Variants of an antibody Fv against EagT6

The target was EagT6 from Pseudomonas aeruginosa, a protein associated with type VI secretion. Its sequence was: MTLYRLHEADLEIPDAWQDQSINIFKLPASGPAREASFVISRDASQGDAPFADYVARQLENAEKQLPGFKLHKRWDINIHGHAAVLLDYQWQREGRDLMLRQVFIERRPAVLITTLTTTPADLPHHEPAWKQAMQTLVPRPTPS

The site lay across a set of strands, an adjoining loop and a helix, where aromatic and aliphatic side chains sat among charged ones. The binder was an antibody Fv, which started as: VH: EVTLKESGPALVKPTQTLTLTCTFSGFSLDDLFVGIGWIRQPPGKALEWLANIDAYDGKYYNPSLKNRLTISKDTSKNQVVLTMTNMDPVDTATYYCARFAIDEPPVWGQGTMVTVSS VL: DIQMTQSPSSLSASVGDRVTITCLASEDIFDGLAWYQQKPGKAPKLLIYAADKLDSGVPSRFSGSGSGTDYTLTISSLQPEDFATYYCQQQFTNRGTFGGGTKVEIK

Here is the predicted structure of the unmutated complex.
């Protein structure tokens, strides 16, 4: 049993239970732009692989699974001492273009992933708020 | 208004270490998605990327020159410094710094000519 | 790193001619390509970004096209001020590499 803390409460969780928490935020409409989403997720599947190979695998999977997949940008950046990769890509859901901006942040025991989902036309309108939020992101040290 | 200006010696002798400073204004290098890079151009030859540095000391080097290059920053002075060791006459070039930012076009400095000669 | 191969290395043209310059990437760069114009003693000036988008204030006689690994800069009617050296740069990554340049000369 391990103490698990939410924003609202504490409880004890059996050690065998796996935490698969996701944080989901809505970005309100901004000028001509519609509502967008910002999701924080975790992926423990990197293992011993170099981070570049992990990211390449994520791209390969997206290209195979997402209709109309088109990558627009890949940037290597550093976030508070953590290697990170920014990807911009689009895909089509039910004939509509979606634009995703993902940041993969290398961290043990899991890669921290932030995902902005909007449209190609709306991205410039949501970018300032997205950038402001990302500017404040500070990964916590991993417990030994 | 974003501006960048390169400074350093105009003349360097073979085997010496070159130190170049990029002094910038109109933006913060504390912005996560902003970086400063160095590019050089030998007379009559192509532009060659050398190195980039970002807000949290992410440092990226041209692999063919990696063992000769060091990039660093001093955000209190709005400066980025490039050091290149073991200079040779083939390293004679105009050296530029440039700001790269996500979703914005790059902005270049004026460049500074460095001659490597005995 | 992504290698950029630019051709031709030089060309001669007359005022009013249509000029094309080609840039080949060693791997897909997903329209992350910029074109620069450089005059002697000056820093490169951005003309085109994202393969086909004109930078502010660039004359409409300049256009970019291509996809994947193959990209082209076109000057539809060459003007006297267009005699310069042109470079491509991949901007798909933030470690962008340059093509070898194309010198456009008057003749």
């Amino acid at each position: 049993m391990t103490l698990y803390r939410l924003h609202e409460a504490d409880l004890e969780i059996p050690d065998a239970w796996q935490d698969q928490s996701i944080n989901i935020f809505k970005l309100p409409a901004s000028g001509p732009a519609r509502e967008a989403s910002f999701v924080i997720s975790r992926d423990a599947s990197q293992g011993d692989a170099p981070f570049a190979d992990y990211v390449a695998r994520q791209l390969e999977n997206a290209e195979k699974q997402l209709p109309g997949f088109k990558l627009h940008k890949r940037w290597d950046i550093n976030i508070h001492g953590h290697a990170a990769v920014l990807l911009d890509y689009q895909w089509q859901r039910e004939g509509r273009d979606l634009m995703l901006r993902q940041v993969f942040i290398e961290r043990r025991p899991a890669v921290l992933i932030t995902t902005l989902t909007t449209t190609p036309a709306d991205l410039p309108h949501h970018e300032p708020a997205w950038k402001q939020a990302m500017q404040t992101l500070v990964p916590r040290p991993t417990p030994s | 208004e974003v501006t960048l200006k390169e400074s350093g010696p105009a003349l360097v002798k073979p085997t010496q270490t070159l130190t170049l400073t990029c002094t910038f204004s109109g933006f913060s290098l504390d912005d996560l998605f902003v970086g400063i890079g160095w590019i050089r151009q030998p007379p009559g030859k192509a532009l060659e990327w050398l190195a980039n540095i970002d807000a949290y000391d992410g440092k990226y080097y041209n692999p063919s020159l990696k063992n000769r290059l060091t990039i660093s920053k001093d955000t209190s002075k709005n400066q980025v410094v490039l050091t290149m060791t073991n200079m040779d006459p083939v390293d004679t070039a105009t050296y530029y710094c440039a700001r790269f930012a996500i979703d914005e076009p790059p902005v270049w400095g004026q460049g500074t000519m460095v001659t490597v000669s005995s | 790193d992504i290698q950029m191969t630019q051709s031709p290395s030089s060309l001669s043209a007359s005022v009013g001619d249509r000029v094309t310059i080609t840039c080949l990437a060693s791997e897909d760069i997903f329209d992350g390509l910029a074109w620069y114009q450089q005059k002697p003693g000056k820093a490169p000036k951005l003309l085109i970004y994202a393969a086909d988008k004109l930078d502010s204030g660039v004359p409409s006689r300049f256009s970019g096209s291509g996809s994947g690994t193959d990209y082209t800069l076109t000057i539809s009617s060459l003007q006297p001020e267009d005699f310069a050296t042109y470079y491509c740069q991949q901007q798909f990554t933030n470690r962008g590499t340059f093509g070898g340049g194309t010198k456009v000369e008057i003749k």

Every structure and effect on binding described here came from computational prediction, so each is a plausible estimate and none is a measurement. Numbering runs sequentially along each chain, without an antibody numbering scheme.

In the starting model, heavy-chain CDR1 lay between the target's I77 and the helix bearing W130, heavy-chain CDR2 followed target D76 to H80, and heavy-chain CDR3 reached target K73 and W75. The light-chain loops met target K70 to D76. Each design was made from the best one so far, called the template, and compared with it.

Following heavy-chain L32->W + A101->Y, the target was predicted to be bound far worse than by the template. In CDR1, L32 had rested against target I79 and Q135, while A101 in CDR3 had only grazed target W75. The variant could not be placed reliably, so its contacts were unknown. Crowding by the large rings was plausible, but neither could be singled out.

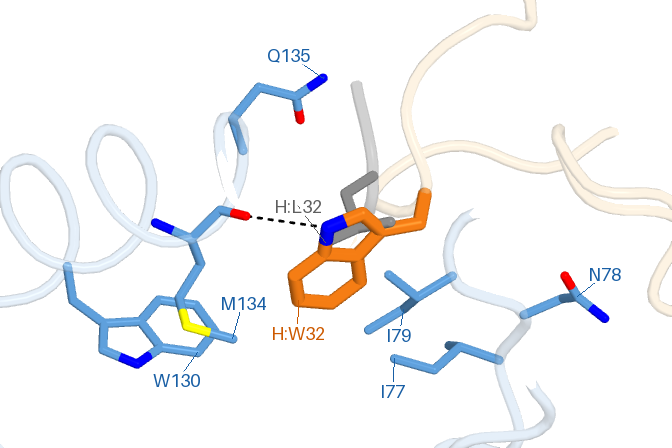
Heavy-chain L32->W, with the old side chain gray, the new one orange, and target residues including I79, M134 and Q135 blue. In every panel, a dashed line is a polar contact in that particular model; the discussion ignores those that don't recur across predictions.

The binder was changed by heavy-chain G58->K + I102->L, and what followed was a slight impairment of predicted binding. The lysine in CDR2 leaned on target N78, which glycine had hardly reached. The leucine in CDR3 kept isoleucine's contacts with target K73, W75 and L86 and added W130. However, heavy-chain D54 lost its hydrogen bond to the target's N78 backbone and heavy-chain Y60 left target D76, which may have outweighed the gains.

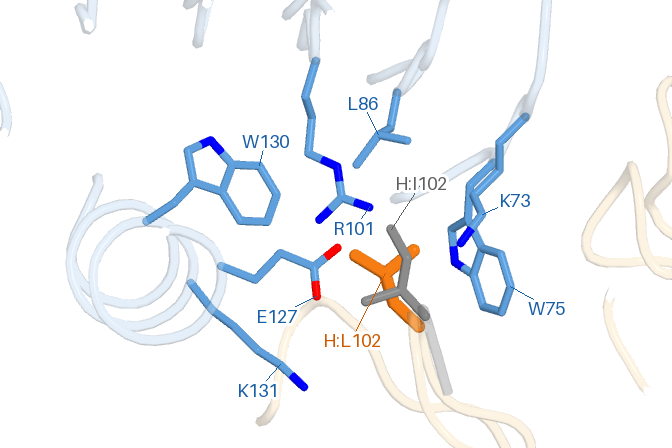
Heavy-chain I102->L among target K73, W75, L86 and W130.

Heavy-chain D30->L had essentially no effect on computed binding, and the template stayed. This CDR1 residue hydrogen-bonded to target Q135 through its backbone both before and after, which probably explained why an acid could give way to a hydrophobic side chain.

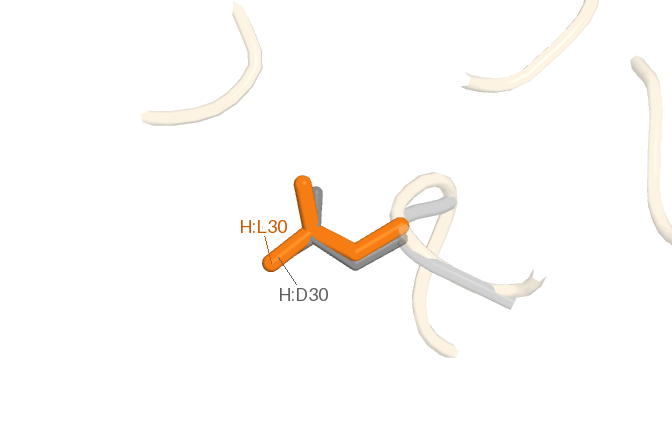
Heavy-chain D30->L, with no target residue near enough to be drawn.

Under heavy-chain G58->K alone, predicted affinity went down. Lysine again lay against target N78, and again heavy-chain D54 and Y60 lost their hold on that strand. Putting a long side chain in place of a flexible glycine apparently disturbed its neighbors in this version of the loop.

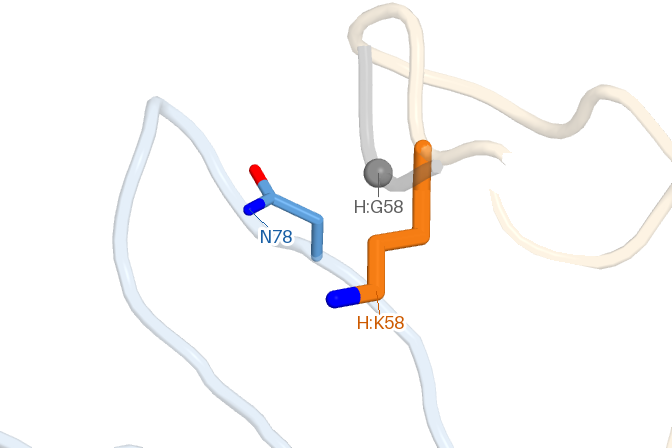
Heavy-chain G58->K beside target N78.

Had heavy-chain Y60->H + A101->T been adopted, the target would have been held more weakly, according to the prediction. Tyrosine in CDR2 had rested on target D76, whereas histidine hydrogen-bonded to its backbone. Threonine, like alanine, made little contact. Heavy-chain F33 lost target I77 and heavy-chain I102 lost target L86, so poorer hydrophobic packing may have contributed, though either mutation could have caused it.

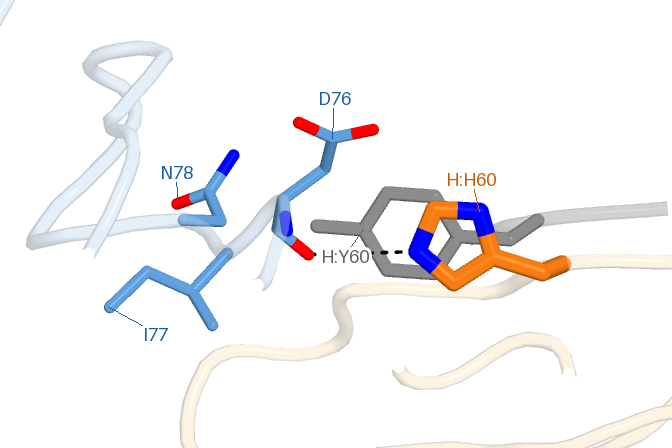
Heavy-chain Y60->H near target D76, I77 and N78.

When heavy-chain D30->T + light-chain N94->I was modeled, the complex was destabilized. Threonine preserved the backbone bond to target Q135. In light-chain CDR3, asparagine had lain against target W75 and hydrogen-bonded to the D76 backbone, while isoleucine merely touched D76. Since heavy-chain position 30 had already tolerated leucine, the missing amide was the likelier cause.

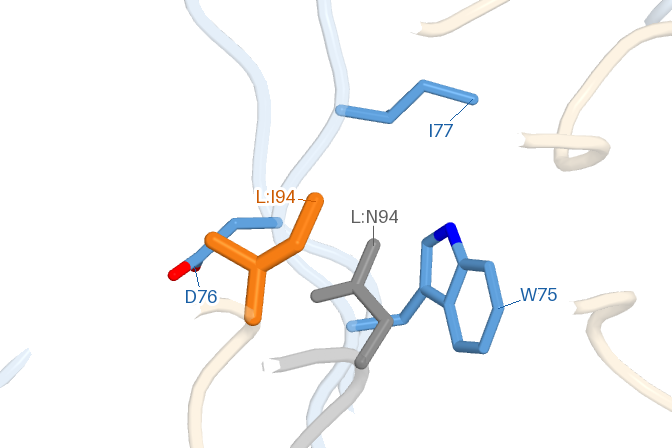
Light-chain N94->I beside target W75, D76 and I77.

Following heavy-chain D54->Q + G58->K, the target was expected to be bound better, and this design became the template. In CDR2, aspartate's hydrogen bond to the target's N78 backbone gave way to one from glutamine to the D76 backbone, while lysine settled against N78. Lysine alone had hurt, so glutamine made the difference in its presence. Perhaps a longer, neutral side chain suited the area near acidic D76, although glutamine was never tested without the lysine.

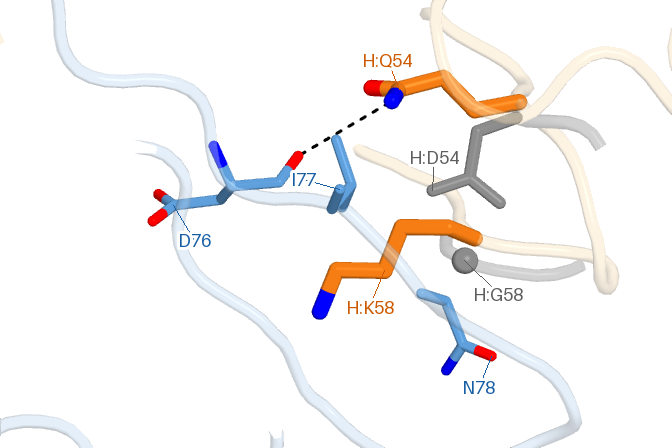
Heavy-chain D54->Q + G58->K along target D76, I77 and N78.

The binder was next changed by heavy-chain I102->Q, which impaired modeled binding. Glutamine formed hydrogen bonds with target K73, R101 and E127 and stayed against W75, but gave up isoleucine's packing on K73 and L86. Next door, heavy-chain D103 lost its salt bridges to target K73 and R101. The new polar bonds seemed a poor exchange for hydrophobic contact and paired charges.

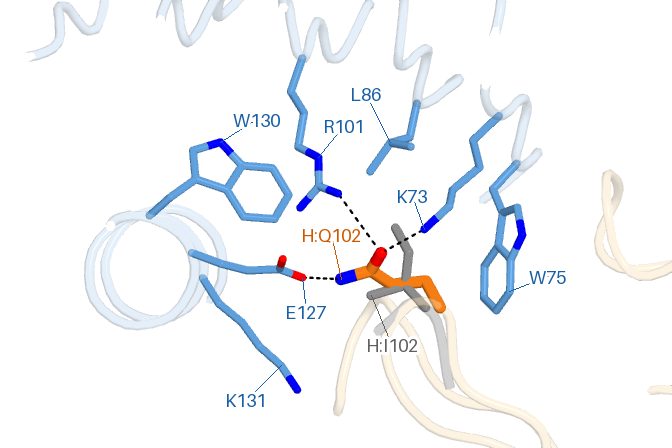
Heavy-chain I102->Q among target K73, W75, L86, R101 and E127.

Heavy-chain Y56->H + light-chain T93->K left predicted binding about the same and was not kept. Histidine in CDR2 covered target N78, I79 and H80 as tyrosine had, without the hydrogen bond to H80. The light-chain CDR3 lysine, like the threonine before it, only brushed target R74. This suggested that a ring mattered more than a hydroxyl at heavy-chain position 56.

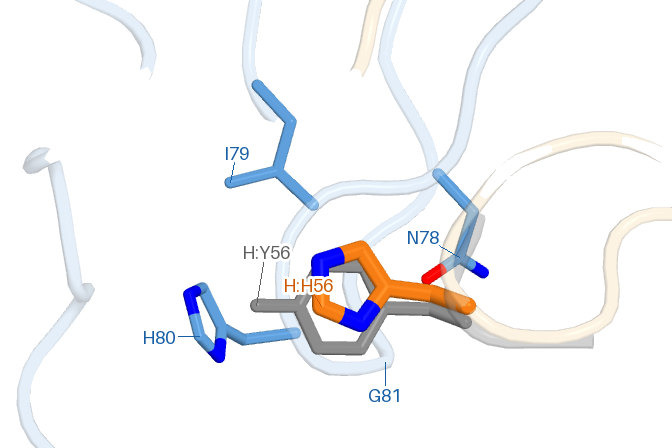
Heavy-chain Y56->H beside target N78, I79 and H80.

Under heavy-chain F33->Y, computed affinity fell sharply. The CDR1 ring still contacted target I77, L86, W130, K131 and M134. Elsewhere, heavy-chain Q54 lost its bond to target D76, and heavy-chain D103 its salt bridge to target K73. The ring's own contacts did not explain so large a drop, but burying a hydroxyl without a partner in a mostly hydrophobic pocket could well have been costly.

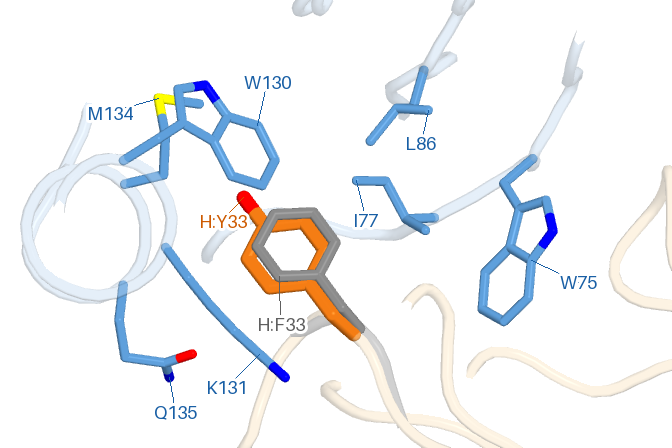
Heavy-chain F33->Y among target I77, L86, W130, K131 and M134.

With heavy-chain I102->L adopted, the target was predicted to be held slightly more tightly, and this became the template. Leucine retained the contacts with target K73, W75 and L86 and also reached R101 and W130, although heavy-chain Q54 lost its bond to target D76. Branching farther from the backbone probably let leucine fill the hollow a little better.

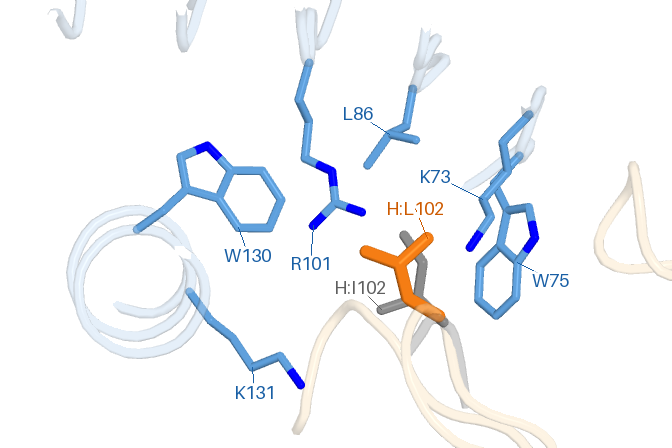
Heavy-chain I102->L among target K73, W75, L86, R101 and W130.

When heavy-chain L32->T + Y56->T was modeled, the complex was greatly destabilized. T32 kept the backbone bond to target Q135 but lost leucine's packing against I79 and Q135. T56 touched target N78 and bonded to its backbone, yet no longer reached I79 or H80. Both shorter side chains thus withdrew from target I79, a plausible reason for the loss, though their shares could not be separated.

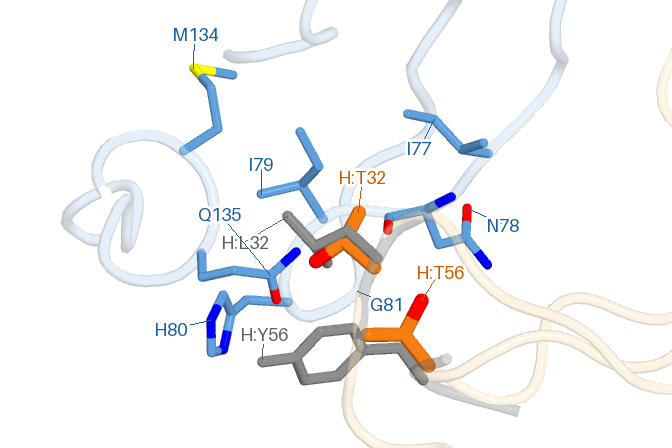
Heavy-chain L32->T + Y56->T near target N78, I79, H80 and Q135.

Heavy-chain Y56->T + light-chain T93->W severely weakened predicted binding. Threonine again held only target N78, and heavy-chain L32, though unchanged, slipped off target I79. The tryptophan made fuller contact with target R74 than its predecessor had. Both designs with threonine at heavy-chain position 56 had fared very badly, which pointed toward the missing ring without isolating it.

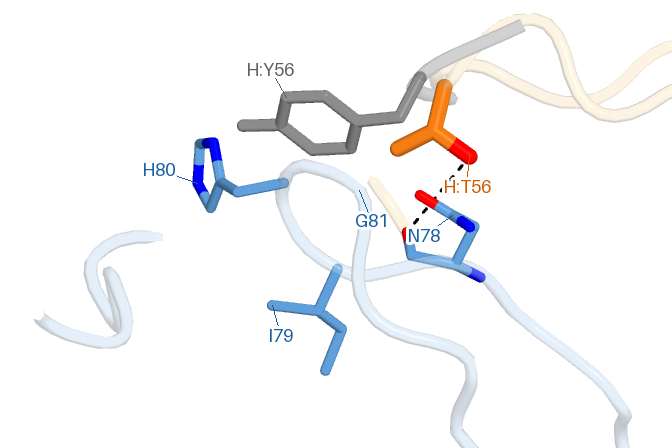
Heavy-chain Y56->T beside target N78, I79 and H80.

Under heavy-chain F33->I, modeled affinity went down. Isoleucine kept target W130 and K131 but lost I77, L86 and M134, while heavy-chain L32 traded target I79 for W130 and M134. The pocket appeared to need phenylalanine's reach, although a smaller hydrophobic residue cost less than tyrosine had.

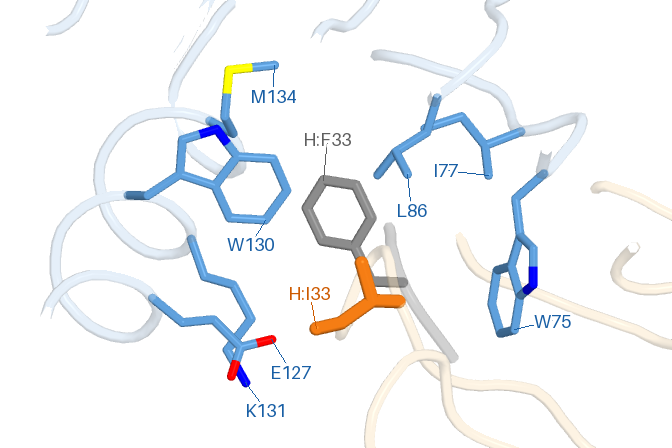
Heavy-chain F33->I among target I77, L86, W130, K131 and M134.

With heavy-chain Y56->F + light-chain F30->R in place, the target was expected to be held slightly more tightly, and both mutations entered the template. Phenylalanine preserved the packing on target N78, I79 and H80 without tyrosine's hydrogen bond. In light-chain CDR1, arginine kept the contact with target L71 and added a salt bridge to E63. Either the less polar ring or the new charge pair could have supplied the gain.

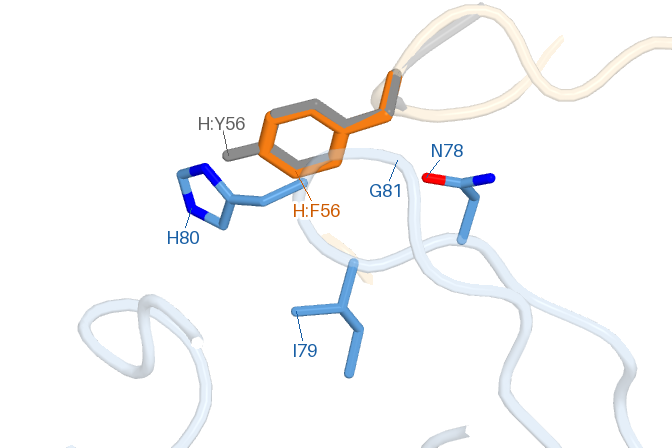
Heavy-chain Y56->F beside target N78, I79 and H80.

When heavy-chain F56->Y + light-chain R30->G was modeled, the complex was essentially unaffected, and the template stayed. Tyrosine restored the hydrogen bond to target H80. Glycine gave up the salt bridge to target E63 and scarcely reached L71. Unless the two effects cancelled, neither the hydroxyl nor the arginine contributed much.

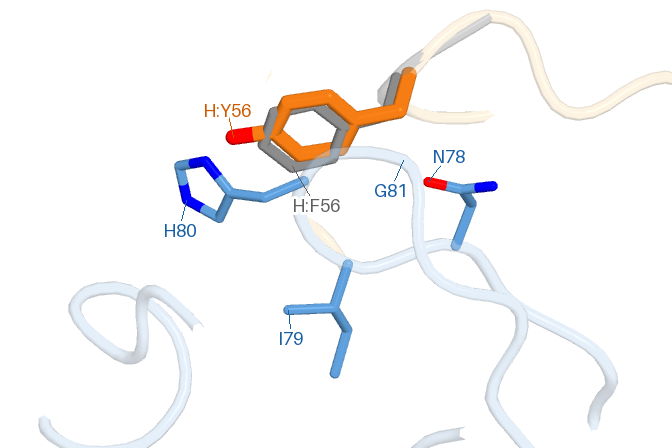
Heavy-chain F56->Y near target N78, I79 and H80.

Following heavy-chain Q54->K + A101->I, the target was predicted to be bound far worse than by the template. Lysine bonded to the target's D76 backbone, which glutamine by then only skimmed, and isoleucine remained at the fringe of target W75. Yet heavy-chain F33 lost target L86, and heavy-chain F100 lost target W75. A larger residue at heavy-chain position 101 may have displaced its neighbors. That fitted the earlier tyrosine and threonine designs, although none changed this position alone.

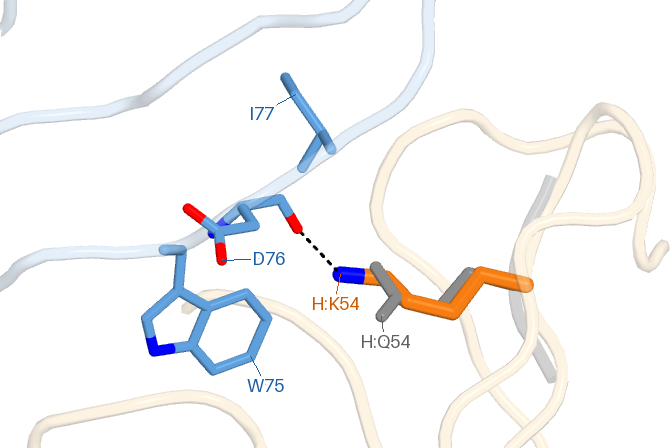
Heavy-chain Q54->K near target W75, D76 and I77.

The binder was changed by heavy-chain D31->T + light-chain R30->G, and a slight enhancement of predicted binding followed, making this the template. Threonine in CDR1 hardly touched target Q135, just like aspartate, and glycine shed arginine's salt bridge to target E63 and most of its contact with L71. These local changes did not explain the gain. It may have come from adjustments nearby, as heavy-chain L32 reached target M134 and the backbone bond of heavy-chain L102 moved from target K73 to K131.

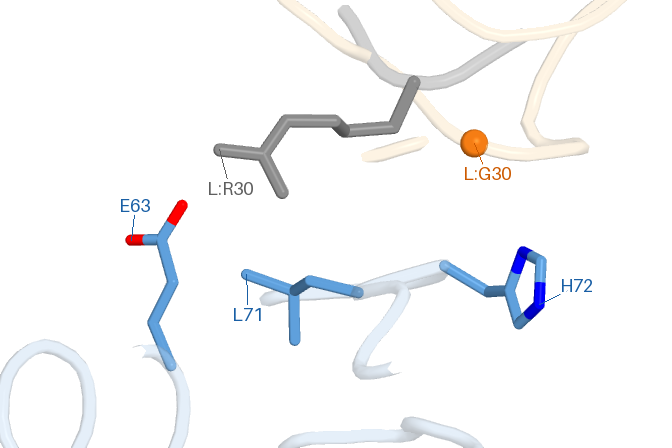
Light-chain R30->G near target E63, L71 and H72.

Heavy-chain F56->Y + light-chain Q91->E had no appreciable effect on computed binding and was not kept. Tyrosine again added its hydrogen bond to target H80, while glutamate in light-chain CDR3 stayed, like glutamine, at the margin of target K73 and W75. The acid formed no salt bridge with that lysine, and the hydroxyl once more seemed optional.

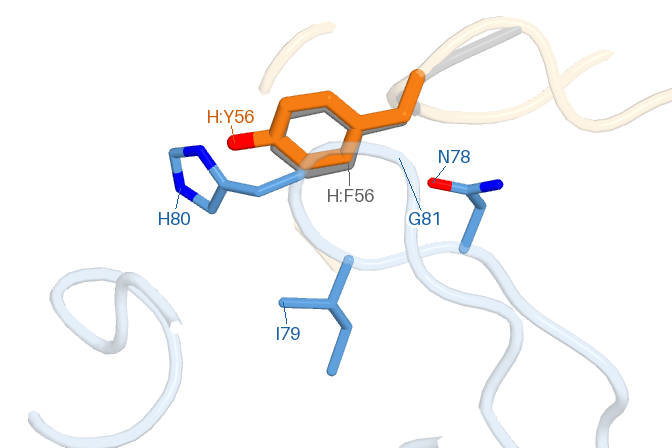
Heavy-chain F56->Y alongside target N78, I79, H80 and G81.

The best design overall carried heavy-chain D31->T + D54->Q + Y56->F + G58->K + I102->L, together with light-chain F30->G. It was predicted to bind far better than the start, with a confidently modeled interface. Its sequence was: VH: EVTLKESGPALVKPTQTLTLTCTFSGFSLDTLFVGIGWIRQPPGKALEWLANIQAFDKKYYNPSLKNRLTISKDTSKNQVVLTMTNMDPVDTATYYCARFALDEPPVWGQGTMVTVSS VL: DIQMTQSPSSLSASVGDRVTITCLASEDIGDGLAWYQQKPGKAPKLLIYAADKLDSGVPSRFSGSGSGTDYTLTISSLQPEDFATYYCQQQFTNRGTFGGGTKVEIK

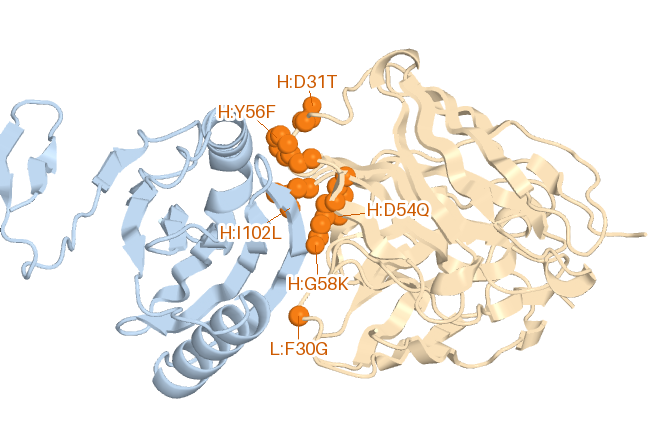
The whole final complex, with the target pale blue, the binder pale orange, and side chains that differ from the start as orange spheres.

What the predictions favored against this target was a closely fitted hydrophobic center. Heavy-chain position 33 did best with phenylalanine against target I77, L86, W130 and M134. Heavy-chain position 102 slightly preferred leucine to isoleucine beside target W75, L86 and W130. Heavy-chain position 56 appeared to need a ring over target N78 to H80, with phenylalanine, tyrosine and histidine all serving. Leucine at heavy-chain position 32 and a small alanine at 101 also seemed worth keeping, though that evidence came from paired mutations.

Around this center, the predictions favored heavy-chain Q54 together with K58, and the retention of heavy-chain Y60 and light-chain N94 along the target's strand. Light-chain F92 lay along target L71 to R74, and heavy-chain D103 and E104 supplied acids for the target's R101 and K131 patch, but these were never varied. Position 30 of either chain was permissive. The changes to avoid, as modeled, were a hydroxyl or a smaller side chain at heavy-chain 33, a polar one at 102, lysine at 58 while 54 remained aspartate, and probably added bulk at 101 or loss of the ring at 56. Extra hydrogen bonds did not rescue predicted binding in the designs that gave up central packing to make them.